Substitutions in a minibinder against a formyl transferase domain

The surface covered by this binder consisted mostly of loops, with exposed phenylalanines and a leucine lying among charged side chains and accessible backbone groups. It belonged to a formyl transferase N-terminal domain-containing protein from Pseudomonadota.

Target sequence: MKGNIMKRVNVLVDNESWILPYAEILVRDLKERKIDALLCRSAASLSEGWITFLLGCTKLISEKDLKKSQHNLVVHESALPKGKGFAPVAWQILEGAHEIPVSLIEALPNKADAGNIWLQDSIYLKGTELCSEWRRLQGECSICLCLKAVDDYQNIKPVKQQGEETFYPRRTPIDSELNVHDSLSSQFNLLRVVDNQHYPAFFYHDGKKYVLKIEQADIEDD

Starting binder, 65 residues: MSEKQLQQELEYIRQLFEFSMDAIIADFKEKARKEPSEEVRQEFLEEAAENKEMYKQMVKDAEED

Here is the predicted structure of the unmutated complex.
Amino acid sequence: MKGNIMKRVNVLVDNESWILPYAEILVRDLKERKIDALLCRSAASLSEGWITFLLGCTKLISEKDLKKSQHNLVVHESALPKGKGFAPVAWQILEGAHEIPVSLIEALPNKADAGNIWLQDSIYLKGTELCSEWRRLQGECSICLCLKAVDDYQNIKPVKQQGEETFYPRRTPIDSELNVHDSLSSQFNLLRVVDNQHYPAFFYHDGKKYVLKIEQADIEDD
Amino acid sequence: MSEKQLQQELEYIRQLFEFSMDAIIADFKEKARKEPSEEVRQEFLEEAAENKEMYKQMVKDAEED
Repeated sequence: MKGNIMKRVNVLVDNESWILPYAEILVRDLKERKIDALLCRSAASLSEGWITFLLGCTKLISEKDLKKSQHNLVVHESALPKGKGFAPVAWQILEGAHEIPVSLIEALPNKADAGNIWLQDSIYLKGTELCSEWRRLQGECSICLCLKAVDDYQNIKPVKQQGEETFYPRRTPIDSELNVHDSLSSQFNLLRVVDNQHYPAFFYHDGKKYVLKIEQADIEDD
Repeated sequence: MSEKQLQQELEYIRQLFEFSMDAIIADFKEKARKEPSEEVRQEFLEEAAENKEMYKQMVKDAEED
């Protein structure tokens, strides 16, 4: 084999996720680097190789499946060990954050969000981004981190997480309920984290549930 | 490890377990929706129900330890 052969890289997305198009872009970009990249839709389809990137996975992955690759890396959007858990971008937006740290970390058997940190970057928010826009920023950042791990592999020195742990709980559709007695302005960050398609904002009027979908209007002259 | 920190970790583990089991159950339901064979479709729906009950029992068992 001459010059351009690389070990297998798996990109795993185990559900019908908004991140799937970004995983497809990552596989394409890895192939352009002459890397043997594979998009995997379940842990059962992982091939033995060099790296598995886990993007937006919803299922815990067994030690047996993790052992298929020399490295298993997951993206988590917080300044670990703070912000472990669920929906870290959404929670940080709700908290008013304008900078969302993004960490590429090792996946560990039977643990989540606990591995050594390979790389960190940040997403920068103006405060007006709705869900589709900050998800785009999240997806683009995730691709960049994964590619940097491959491009700079020889120079990466993983560091152990240090400091106080904090945990973000699971969000459910009921978390998208608007308070009809509060202004839209005071609830704007809630409107930023709802998913118009899957978990839209809603409220009740006379015992009936009403969905409220938000979109940014086009910029136009008078 | 403080008592407060231990309780936070236990709740986090409970939520991880619940989240993963919900995802597995959703997968079986989606397989059933796509399946043209009535017999195989019912097998997927039965597996979804069994996984839901297994989750409830696993949480109870973990709480006893």

Initially, the binder's first helix ran from target F167, past F86 and R170, to T58, K59 and L60. All structures were predicted, and changes in binding came from computational scoring of those interfaces, not from measurement. Each candidate was made from, and compared with, the best design so far, called the parent.

The first substitution, A23→S, replaced a first-helix alanine resting against target T58 and K59. The modelled interface improved, and this candidate became the parent. Serine kept the packing and hydrogen-bonded to both residues, so the gain probably came from adding a hydroxyl with little extra bulk.

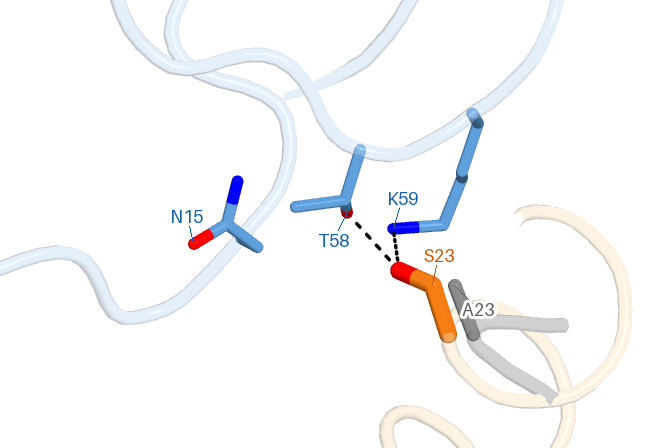
A23→S beside target T58 and K59, with the old side chain gray, the new one orange and target residues blue. Here and below, any dashes link polar atoms that lie close in one sampled model; the discussion ignores those that don't recur across predictions.

Next came E9→Y, D22→E, M54→I and D61→N together. Binder E9 lay against target F167 near the like-charged E165, D22 formed a salt bridge with target R170, and the other two, on the second helix, made no steady contact. The candidate was superior by the score, and all four substitutions were carried forward. Y9 still met F167 and E22 kept the bridge, while I54 and N61 had no stable partners and binder Y12 lost its packing on target F86. Relief of charge repulsion may have helped, but no substitution was isolated.

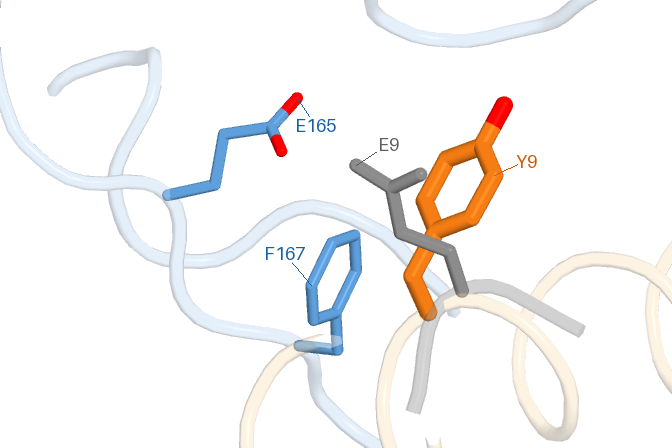
E9→Y with target E165 and F167.

Y9→W, S20→R, E22→Y and M58→F changed residues that touched, respectively, target F167, K59 and L60, R170, and N110. The modelled interface deteriorated sharply, and no reliable binding position emerged. Arginine may have been too large where serine had hydrogen-bonded to the L60 backbone, although the lost acid or the bulky rings could also have been responsible.

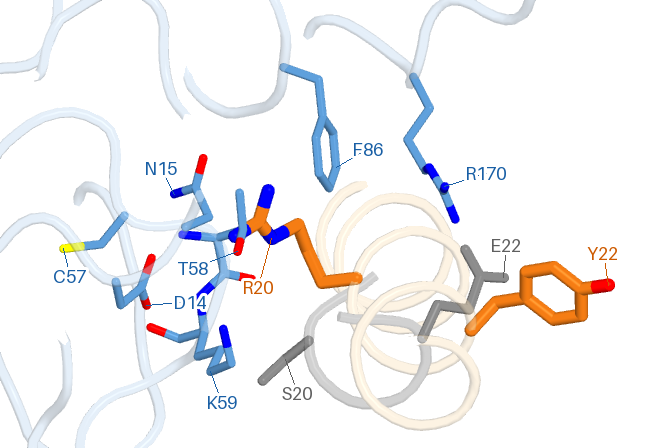
S20→R and E22→Y overlaid on the parent's pose, near target T58, K59, F86 and R170.

S23→Y put an aromatic ring in place of the serine bonded to target T58 and K59. This candidate was far inferior by the score and could not be placed with confidence. Tyrosine presumably did not fit so close to the loop.

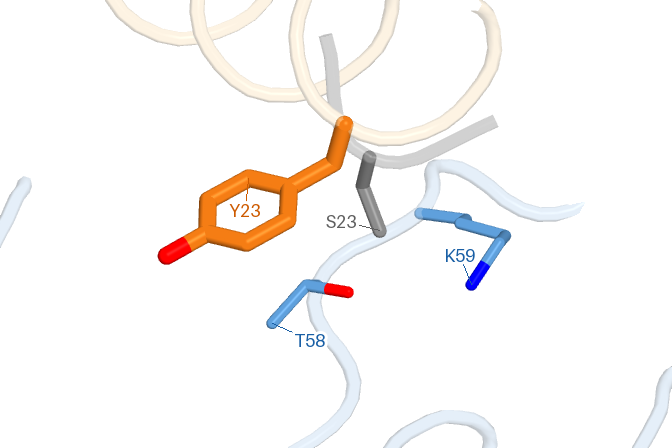
S23→Y overlaid on the parent's pose, beside target T58 and K59.

Binder F19, nestled among target T58, F86 and R170, was the site of F19→Q. The modelled interface improved greatly, giving a new parent. Glutamine touched the same residues. Elsewhere, binder Q8 reached target F167, Y12 regained F86, and Y9 replaced Y12 in bonding to the target A112 backbone; Y12 also left target K84, and binder L16 left A112. A slimmer, polar side chain may have suited this partly polar site and let the helix settle differently.

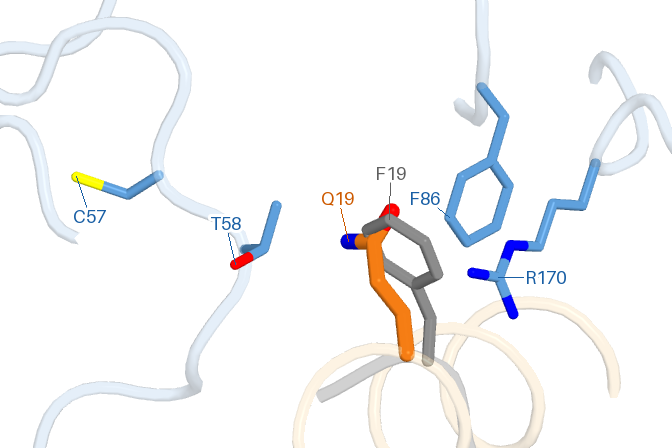
F19→Q among target C57, T58, F86 and R170.

Another candidate combined Y12→F, K52→L, I54→M and Q57→K. Binder Y12 sat among target G85, F86, A112, D113 and F167, hydrogen-bonding to D113. K52 had no steady partner, I54 by now lay against target L60, I61 and S62, and Q57 met target N110. The score was essentially unchanged, and the parent stayed. F12 and M54 preserved the packing, while K57 only grazed N110. The bond to D113 therefore seemed dispensable, unless another substitution offset its loss.

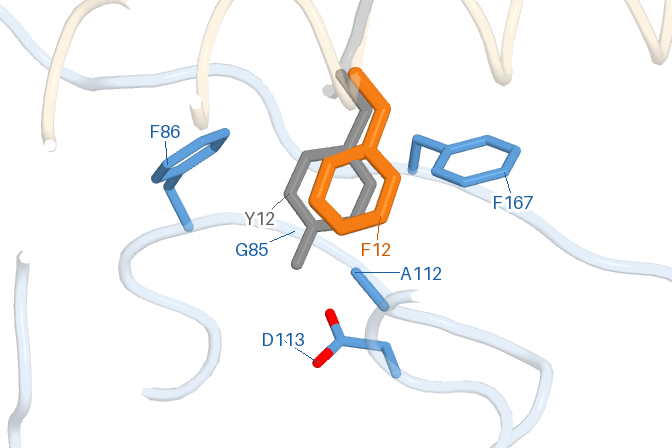
Y12→F among target G85, F86, A112, D113 and F167.

S23→A restored the original alanine where serine now bonded to target T58 and leaned on K59. The result was far inferior by the score, with no dependable placement. Alanine had been accommodated at the start, so the altered interface had apparently come to rely more on the hydroxyl.

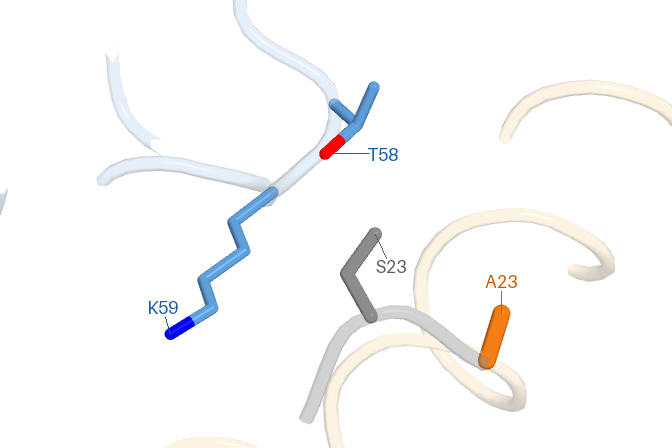
S23→A overlaid on the parent's pose, beside target T58 and K59.

Y12→T removed the ring lodged among target G85, F86, A112, D113 and F167. A large deterioration followed, leaving the modelled binding position uncertain. Since phenylalanine had been tolerated, the likely cause was lost aromatic packing, which a short, branched threonine could not supply.

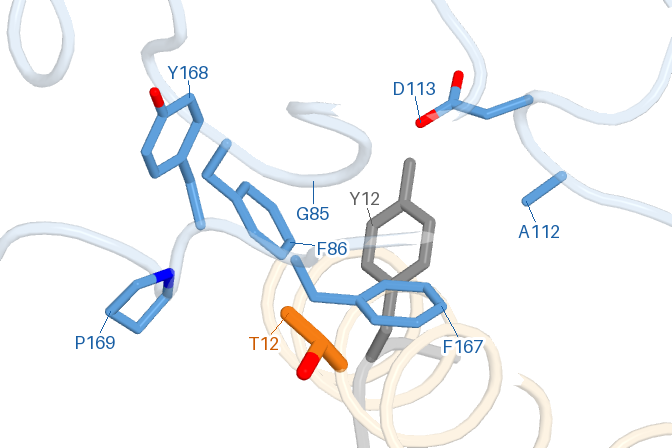
Y12→T overlaid on the parent's pose, near target F86, D113 and F167.

With S23→D, an acid replaced the serine that bonded to target T58 beside K59. The modelled interface deteriorated markedly. Aspartate touched K59 but formed neither a salt bridge nor the T58 bond, and binder Y9 and N61 lost their bonds to the target backbone at A112 and N110. Accommodating the carboxylate may have shifted the whole binder.

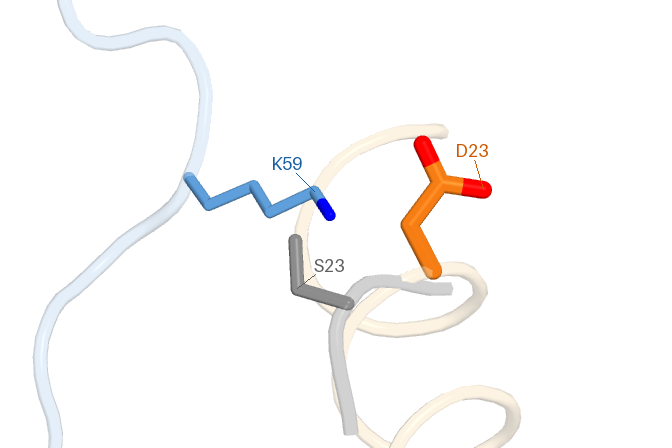
S23→D beside target K59, with the parent overlaid on the candidate's pose.

Q15→H, E22→M, I54→V and N61→M were tried together. Binder Q15 touched target F86 and bonded to the R170 backbone, E22 paired with R170, I54 covered target L60 to S62, and N61 bonded to the target N110 backbone. By the score this candidate was much inferior, and it found no convincing pose. Several polar interactions were at stake, so the blame could not be apportioned.

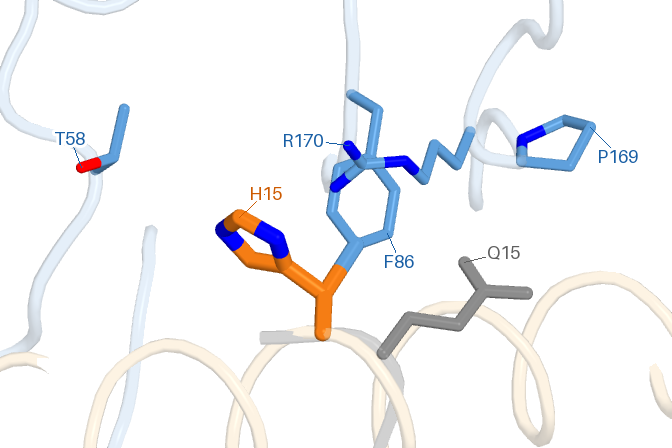
Q15→H with target T58, F86, P169 and R170.

S23→N exchanged the hydroxyl next to target T58 and K59 for an amide. The candidate scored far below the parent. Asparagine kept both the T58 bond and the K59 contact, but binder Q8, Y9 and Y12 lost contacts with target F167, A112 and D113, respectively. Even modest extra bulk may have displaced the other end of the helix.

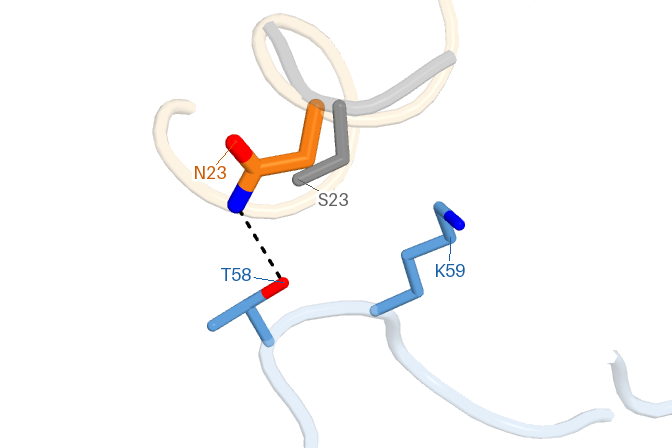
S23→N beside target T58 and K59.

Q5→R, Q8→L, Y9→T and S23→G all fell on the first helix. Binder Q5 brushed target E164, E165 and F167, Q8 and Y9 rested on F167, Y9 also bonded to A112, and S23 bonded to T58. The modelled interface deteriorated severely, with no trustworthy placement. Losing the ring or the serine hydroxyl, or loosening the helix with glycine, could each have contributed.

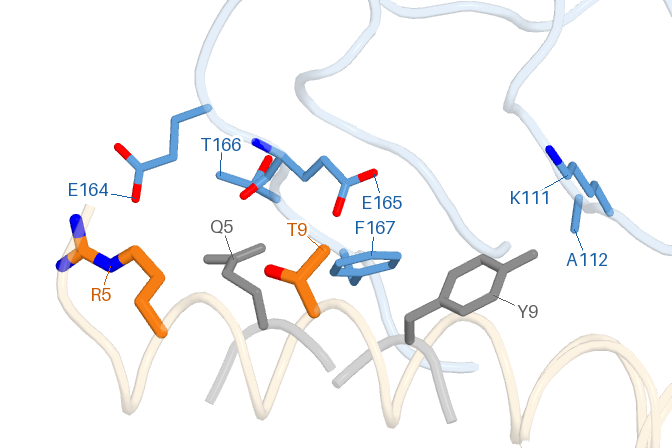
Y9→T and Q5→R overlaid on the parent's pose, near target A112, E164, E165 and F167.

E22→R reversed the charge of the residue paired with target R170. This candidate was far inferior by the score, and its position was unresolved. An attraction had presumably become a repulsion between two arginines.

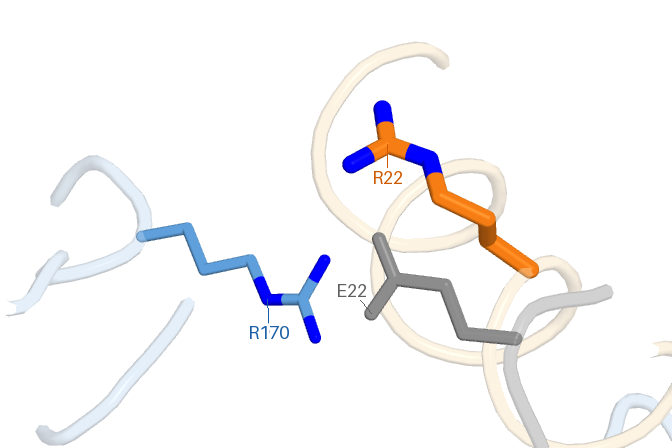
E22→R overlaid on the parent's pose, beside target R170.

Q5→N, S23→Q, N51→V and M58→F spanned both helices. Binder Q5 grazed the target around E165, S23 met T58 and K59, N51 skimmed L60, and M58 lay against L60, N110 and K111. The modelled interface deteriorated greatly and no clear pose remained. Glutamine at position 23 was a plausible culprit, given the asparagine result, but it was not tested alone.

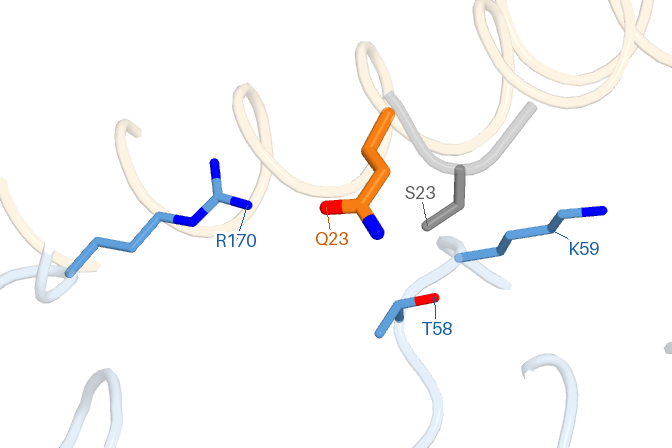
S23→Q overlaid on the parent's pose, near target T58, K59 and R170.

E50→D shortened a second-helix acid lying near the like-charged target D65. The score held about level, and the parent was retained. Aspartate made no lasting target contact, suggesting that the repulsion had mattered little.

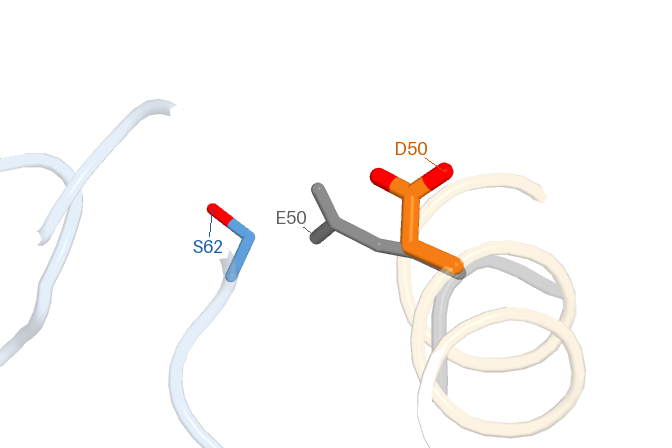
E50→D near target S62.

E47→T replaced a second-helix glutamate that formed a salt bridge with target K59. The result was greatly inferior by the score. Threonine had no steady partner, so the lost bridge was the likely cause, even though binder D27 also paired with K59 in the parent.

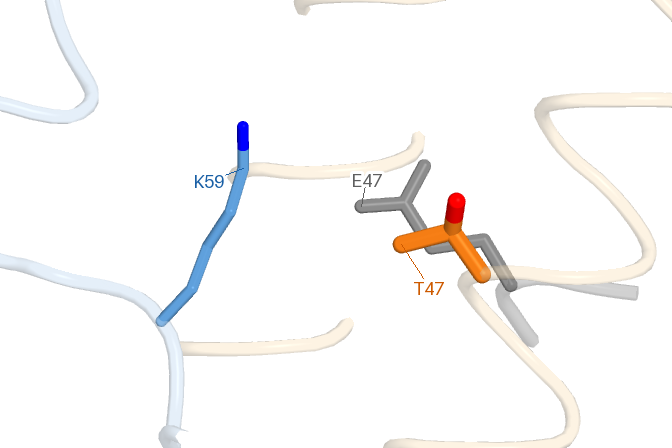
E47→T near target K59.

The best design was thus the candidate that introduced F19→Q, which also carried A23→S, E9→Y, D22→E, M54→I and D61→N. Its interface was confidently predicted and far superior to the start by the score.

Final binder: MSEKQLQQYLEYIRQLFEQSMESIIADFKEKARKEPSEEVRQEFLEEAAENKEIYKQMVKNAEED

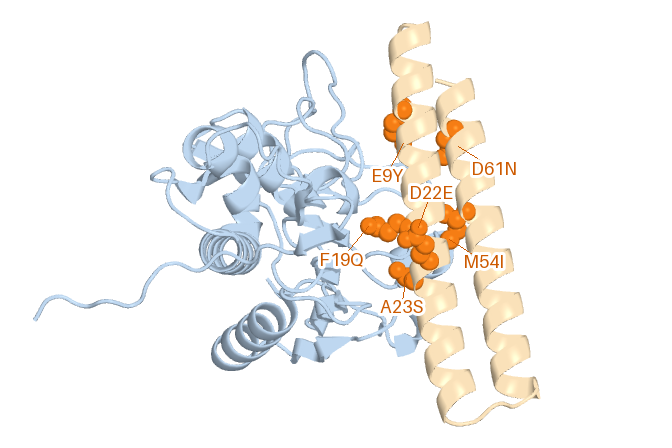
The final complex, with the target pale blue, the binder pale orange and the substituted side chains as orange spheres.

The predictions favored an aromatic ring at binder position 12, against target F86 and F167, glutamine over phenylalanine at 19, and serine at 23 to bond to target T58. They also favored acids at 22 and 47, facing target R170 and K59. Binder Y9, Q15, S20 and N61 bonded to the target backbone, and I54 and M58 covered target L60, though none of these was tested singly. The changes to avoid were losing the ring at 12, placing a positive charge at 22, removing the acid at 47, and giving position 23 either more bulk or no hydroxyl.